# Editing a nanobody against a YopX domain protein

A tryptophan presents its broad indole ring from one strand of the target, a YopX protein domain-containing protein from Spirochaetales. The binder is a nanobody of 117 residues. All structures and outcomes here come from computational prediction, and real binding may differ.

Target sequence: MNEIIEMKTPDKSYSKSECLKYQGVTVFNDVSQKPCDGQYMVSDTIVRFRNGLLHGGKAPDGLDIPAYETETGHTEYFENGFLHRVNGPAVISDWGDWEEWWNEGELILIRARSSLKTELEKKENS

Starting nanobody: QVQLAESGGGLVQPGGSLRLSCSASGGFSRLNIMGWYRQAPGKQRELVASIERPPFGKTNYADSVKGRFTISRDNVEKRVYLEMNNLKPEDTAVYYCNAKDYFGEYWGQGTQVTVSS

Predicted structure:
Amino acid sequence: MNEIIEMKTPDKSYSKSECLKYQGVTVFNDVSQKPCDGQYMVSDTIVRFRNGLLHGGKAPDGLDIPAYETETGHTEYFENGFLHRVNGPAVISDWGDWEEWWNEGELILIRARSSLKTELEKKENS
Amino acid sequence: QVQLAESGGGLVQPGGSLRLSCSASGGFSRLNIMGWYRQAPGKQRELVASIERPPFGKTNYADSVKGRFTISRDNVEKRVYLEMNNLKPEDTAVYYCNAKDYFGEYWGQGTQVTVSS
Repeated sequence: MNEIIEMKTPDKSYSKSECLKYQGVTVFNDVSQKPCDGQYMVSDTIVRFRNGLLHGGKAPDGLDIPAYETETGHTEYFENGFLHRVNGPAVISDWGDWEEWWNEGELILIRARSSLKTELEKKENS
Repeated sequence: QVQLAESGGGLVQPGGSLRLSCSASGGFSRLNIMGWYRQAPGKQRELVASIERPPFGKTNYADSVKGRFTISRDNVEKRVYLEMNNLKPEDTAVYYCNAKDYFGEYWGQGTQVTVSS
């Protein structure tokens, strides 16, 4: 199967959106009123916090742990409340067809793939 | 590329109910905020309700619909719903599904809701 890869870099005029408000925000447990700490299941989504901030950290073997994981495999890596990953994409979506690289809350680039079959299906439906 | 599709619009009498549904083809998990806007003839498009993905889950409602409309998000079925109760003639509008990620904003084609005797 042939792959079509579209690489995107953010424009400097890429304005902060409501979505950027999620970074750096301290989240509190509704019952205890303390900052969330550790792993939680919200709906079908695993989220991980350290002192109220989204944070996955590292496993004992040195592997990065996501701070956000859905049942369908969408994953996001955070360090201290900010999207971040040194040696790989910090956001992996669409079964690997969509990847974002982030450094301390700053988007670096996006890698988007599609297959020839998918593009032909889009033409038929348009 | 995210594509949004609405369903559930129609004609209803005052006091009636409708449930709008919005699905997203691909990219649903990346959509941090989803919601509904409406536009009546001659008026500006206005926010009706929005909902954030987990873990935040925060909802927002226009003052004119608080207590009557409920937004919900089903992350397994990849849908957002707007349950509209006690509909009034002033709720008549085209309702648009809206979604936002870090890069942009996506819109559905709209579905007509008409509330009349």

Numbering is sequential along each chain, with no antibody scheme. The target's tryptophan, Trp98, meets Arg30 of the nanobody's CDR1 and Phe103 of its CDR3. Nearby, CDR3 Tyr102 lies against a target helix and the adjoining strands, while CDR2 covers the target's Tyr22, Val42 and Tyr68. Each trial edits the best design so far, called the incumbent.

## Trial 1: F56G/F103V

F56G/F103V is predicted to be advantageous and becomes the incumbent. In CDR2, Gly56 gives up the phenylalanine's packing against target Tyr22 and Val27. In CDR3, Val103 loses target Tyr14 and Glu100 but still meets Trp98, Leu107 and Ile110, so a compact hydrophobic side chain seems sufficient there. Binder Tyr102 also gains contact with target Glu76. Neither edit can be credited alone.

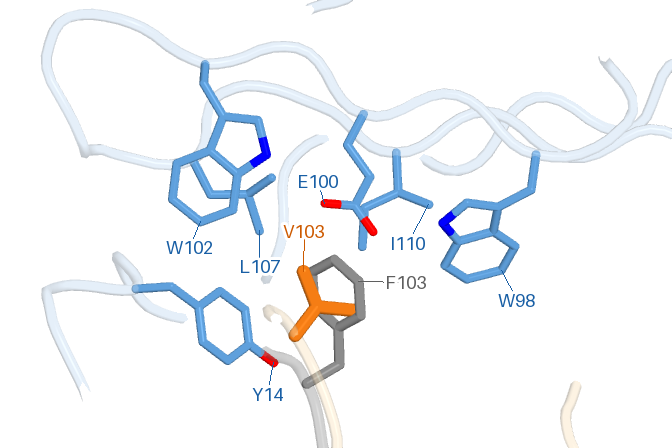
F103V beside target Tyr14, Trp98, Leu107 and Ile110, with the old side chain gray, the new one orange and target residues blue. Only one of the repeated predictions is pictured each time, with dashes for its possible hydrogen bonds; the text counts only contacts that most of the models share.

## Trial 2: S29G/G56I

S29G/G56I scores above the incumbent, and both edits are carried forward. Ser29 in CDR1 rests against target His74, whereas Gly29 forms a backbone hydrogen bond to it, perhaps because glycine lets the loop adjust. Ile56 only grazes target Val27. Binder Pro54 regains contact with target Thr45, and binder Asp101 no longer crowds the like-charged target Glu100. Any of these changes may contribute.

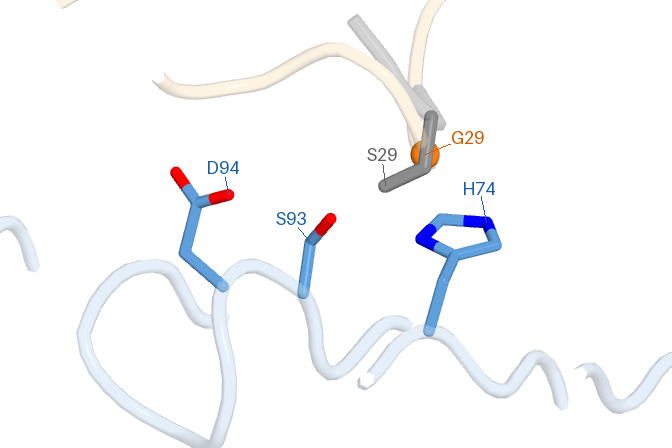
S29G with target His74, Ser93 and Asp94.

## Trial 3: I33N/P54N

I33N/P54N is predicted to be severely damaging, so the incumbent stays. Ile33 in CDR1 packs against target Glu18 and Cys19, but Asn33 finds no steady partner. Asn54 in CDR2 leaves target Val42 and Thr45 for Tyr22, Tyr68 and a hydrogen bond to Glu76, and the pose shifts. The new polar contact apparently cannot replace the lost nonpolar packing.

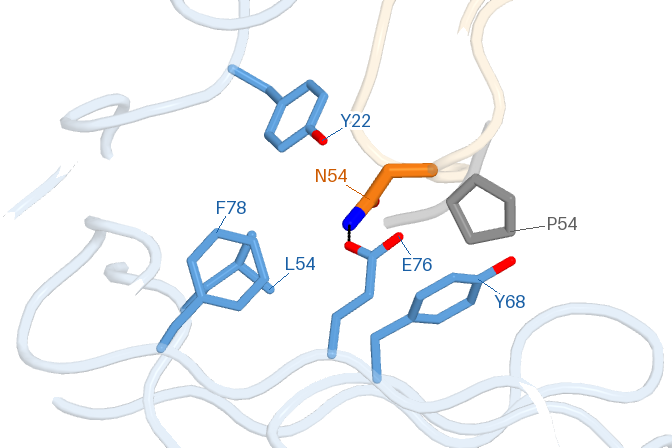
P54N with target Tyr22, Tyr68 and Glu76, the old binder laid onto the new pose.

## Trial 4: G27H/Y102T

G27H/Y102T is predicted to be tolerated, but without a clear gain it is not kept. His27 in CDR1 replaces a backbone hydrogen bond to target Asp94 with packing. The incumbent's Tyr102 hydrogen-bonds to target Ser17 and Glu76 and lies among Cys19, Leu20, Leu83, Val91 and Trp102. In a shifted pose, Thr102 instead hydrogen-bonds to target Glu100 and touches Trp102 and Ile110. This alternative arrangement may offset the loss of the ring.

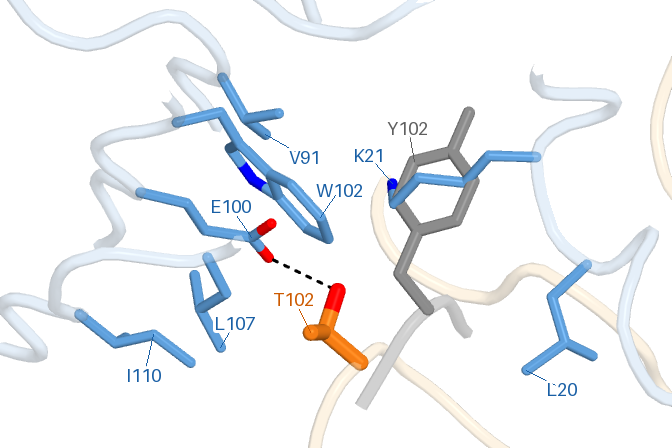
Y102T with target Leu20, Glu100, Trp102 and Ile110.

## Trial 5: G27S/I33W

Predicted affinity is much lower with G27S/I33W, and the pair is dropped. Ser27 hydrogen-bonds to target Asp97 instead of Asp94. Trp33 leaves target Glu18 and Cys19 and merely brushes Lys21 and Tyr22. The binder moves, and its Arg30 loses a salt bridge to target Asp94. The indole may be too bulky for the isoleucine's place against the helix.

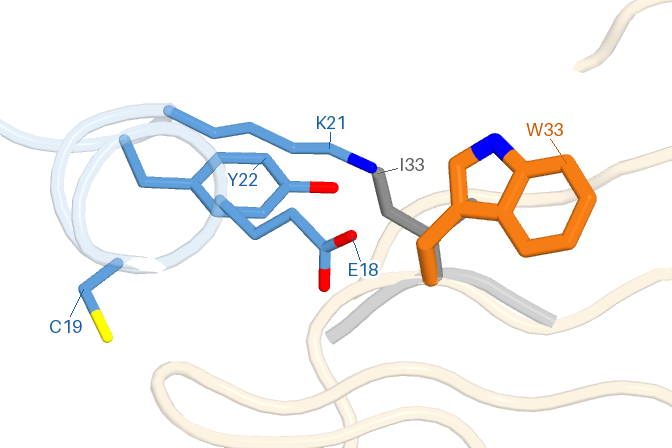
I33W with target Glu18, Cys19, Lys21 and Tyr22.

## Trial 6: I33L/Y102W

I33L/Y102W scores far below the incumbent and is discarded. No reliable binding arrangement emerges, so new contacts cannot be read. Leucine branches differently from isoleucine and tryptophan is larger than tyrosine, so either could fit poorly around target Cys19, which both original residues touch.

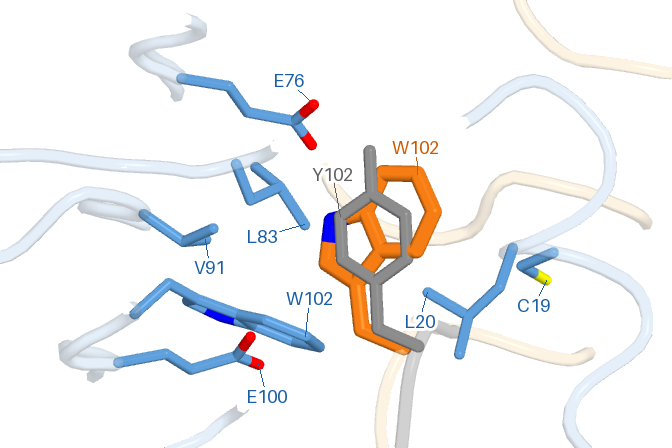
Y102W laid onto the earlier pose, with target Cys19, Leu20, Glu76 and Trp102.

## Trial 7: K100E/Y102Q

K100E/Y102Q is computed to be unfavorable and is not adopted. Lys100 in CDR3 forms a salt bridge with target Glu18, while the oppositely charged replacement pairs with target Lys16 in a shifted pose. Gln102 touches target Glu100 and Trp102 but lacks the tyrosine's hydrogen bonds. Unlike threonine, it makes no substitute bond, which may matter alongside the charge reversal.

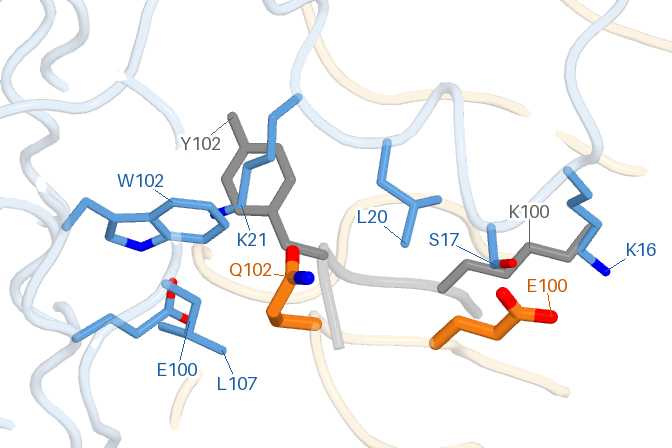
K100E/Y102Q with target Lys16, Glu100 and Trp102.

## Trial 8: E52Y/V103W

E52Y/V103W is predicted to diminish binding sharply, leaving the incumbent in place. The complex is too uncertain to inspect. Glu52 in CDR2 normally forms a salt bridge with target Lys21 and a hydrogen bond with Tyr22, and tyrosine lacks the charge for that bridge. Trp103 may also overfill a patch that accommodates valine or phenylalanine.

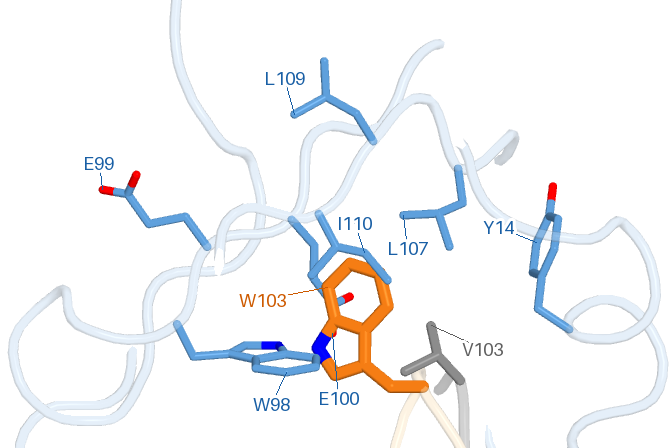
V103W laid onto the earlier pose, with target Trp98, Leu107 and Ile110.

## Trial 9: R30D/D101R

R30D/D101R is computed to be strongly unfavorable and is set aside. Arg30 packs against target Ser93 and Trp98 and pairs with Asp94. Asp30 loses the tryptophan and puts a negative charge beside Asp94, probably turning attraction into repulsion. In CDR3, Arg101 reaches target Trp98 but forfeits the backbone hydrogen bond from Asp101 to target Ser17.

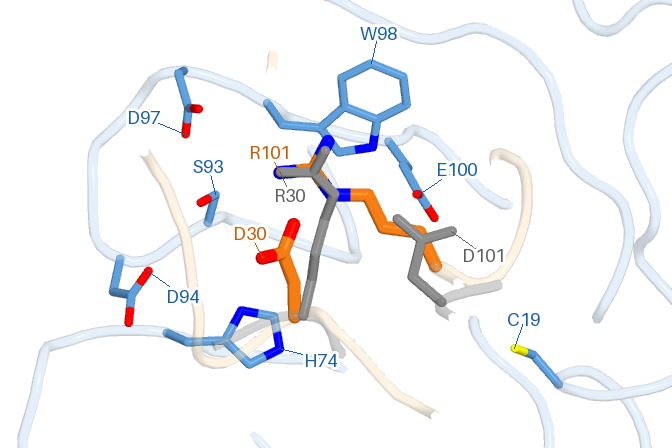
R30D/D101R with target His74, Ser93, Asp94 and Trp98.

## Trial 10: E52V/Y102L

With E52V/Y102L, predicted affinity is far lower, and the incumbent stands. Val52 touches target Tyr22 but loses both the hydrogen bond to it and the salt bridge to Lys21. As the pose shifts, Leu102 packs against target Cys19, Trp102, Leu107 and Ile110 and makes a backbone bond with Asp11, but loses Ser17 and Glu76. The new packing seems a poor exchange for these polar contacts.

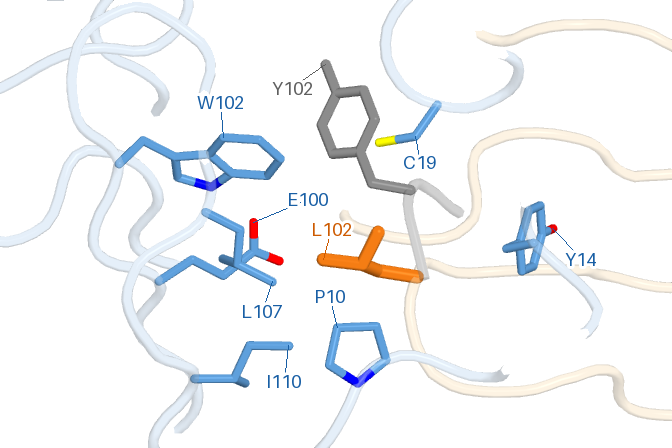
Y102L with target Cys19, Trp102, Leu107 and Ile110.

## Trial 11: G27P/N32G

G27P/N32G is predicted to be highly damaging and goes no further. Where it would dock is unresolved. Proline restricts the backbone and lacks an amide hydrogen, which could disrupt the bond from position 27 to target Asp94. Gly32, also in CDR1, removes a side chain from a position that contacts target Cys19.

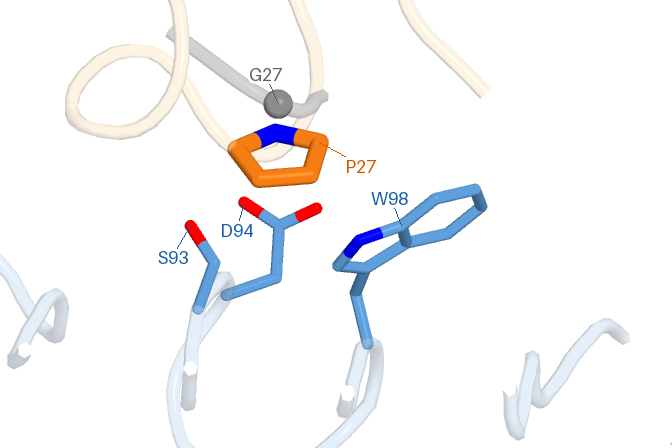
G27P laid onto the earlier pose, with target Ser93, Asp94 and Trp98.

## Trial 12: G27Y/I56N

G27Y/I56N falls far short, scoring below the incumbent, and is not retained. The model cannot place it with confidence. Tyr27 might crowd the target's Asp94 loop, although histidine was tolerated here in a shifted pose. Asn56 replaces a residue that scarcely reaches target Val27. The old contacts do not settle the cause.

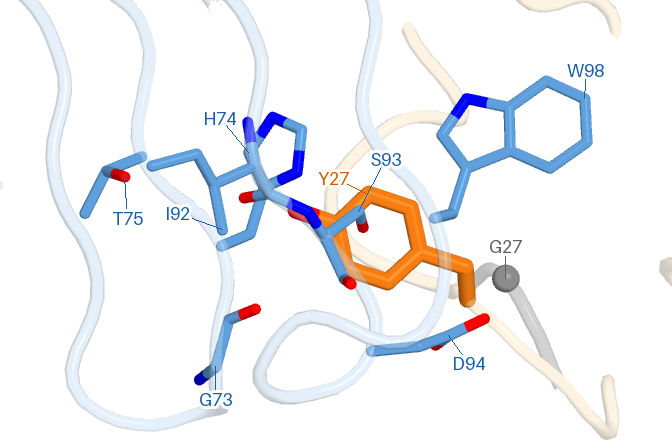
G27Y laid onto the earlier pose, with target His74, Ser93 and Asp94.

## Trial 13: I33A/P54L

I33A/P54L is predicted to diminish binding, so neither edit is kept. Ala33 loses target Glu18 and Cys19 and only skims Tyr22. Leu54 retains target Val42 and adds a backbone hydrogen bond to Tyr68, but loses Thr45. CDR3 also loses its bonds to target Ser17. Smaller, larger, polar and isomeric replacements of Ile33 have all fared poorly, suggesting that its shape matters, though each came with another edit.

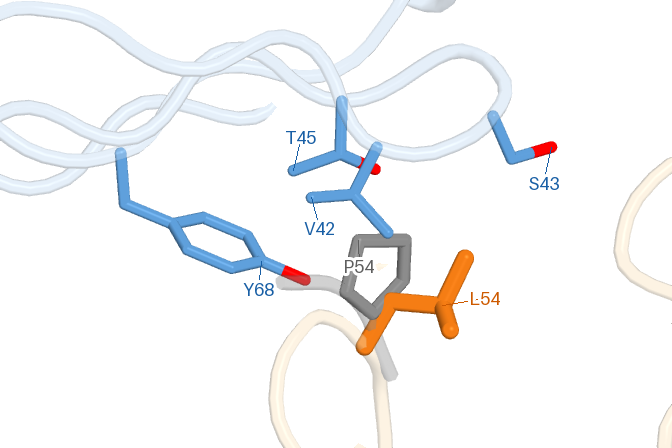
P54L with target Val42, Thr45 and Tyr68.

## Trial 14: R30K/K100R

Predicted affinity is lower for R30K/K100R, and the incumbent remains. Lys30 keeps the packing against target Ser93 and Trp98 and gains a backbone bond to His74, but loses the salt bridge to Asp94. Arg100 touches target Glu18 without bridging to it. Both charges are conserved, so the reach and geometry of each side chain probably matter too.

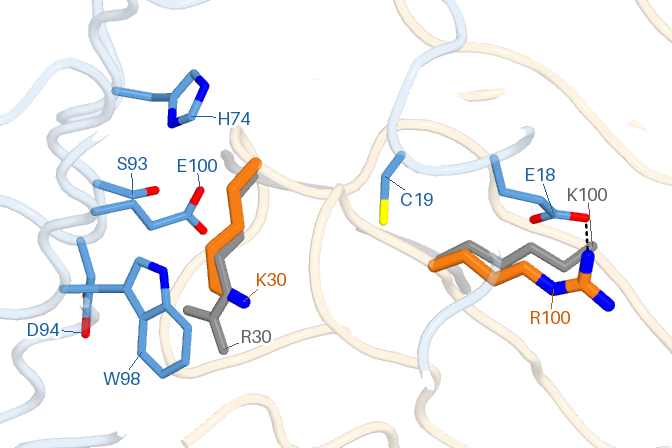
R30K/K100R with target Glu18, Ser93, Asp94 and Trp98.

## Trial 15: P55D/Y102F

P55D/Y102F is computed to be very unfavorable and is rejected. It yields no dependable model of the complex. Asp55 puts a charge where the CDR2 proline meets target Val42 and Val47, and Phe102 lacks the hydroxyl that can bond to target Glu76. Either could be costly.

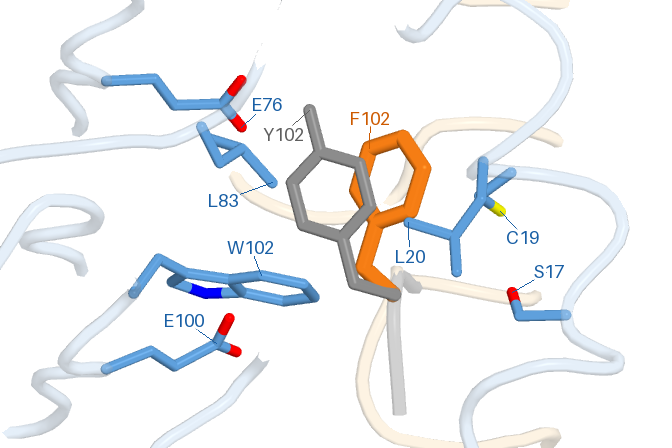
Y102F laid onto the earlier pose, with target Cys19, Leu20, Glu76 and Trp102.

## What the target asks of a binder

The best design comes from trial 2 and carries S29G/F56I/F103V. It scores far above the starting nanobody, and its interface is predicted with confidence.

Final nanobody: QVQLAESGGGLVQPGGSLRLSCSASGGFGRLNIMGWYRQAPGKQRELVASIERPPIGKTNYADSVKGRFTISRDNVEKRVYLEMNNLKPEDTAVYYCNAKDYVGEYWGQGTQVTVSS

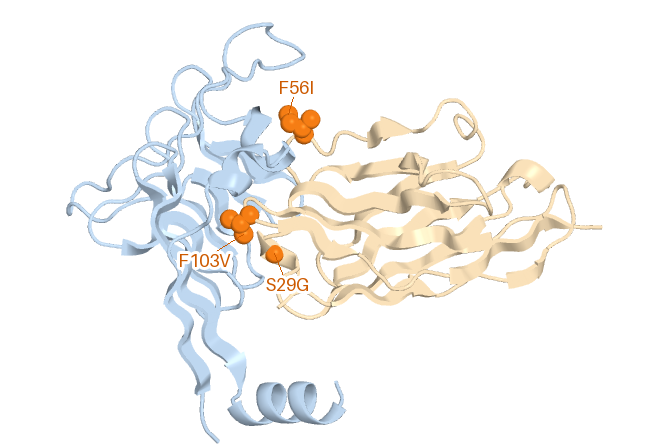
The final complex, target pale blue and binder pale orange, with side chains that differ from the start as orange spheres.

Because the edits came in pairs, preferences at single positions are inferences. In CDR1, the predictions favor glycines at 27 and 29, bonding through the backbone to target Asp94 and His74. They favor Arg30 against target Trp98 and Asp94, and Asn32 and Ile33 against the helix at Cys19.

In CDR2, they favor acidic Glu52 facing target Lys21 and Tyr22, and nonpolar prolines at 54 and 55 over Val42, Thr45 and Val47. Arg53, never varied, pairs with target Glu76. Position 56 makes little contact.

In CDR3, they favor Lys100 opposite target Glu18, Asp101 bonding to Ser17, and a compact hydrophobe at 103 against Trp98, Leu107 and Ile110. Binder Tyr102 combines broad packing with hydrogen bonds, and only threonine, paired with His27 in another pose, matches it.

The predictions argue against reversing charges or exchanging lysine and arginine at the salt bridges, replacing Ile33, putting polar side chains over the target's valines, and introducing tryptophan at binder positions 102 or 103.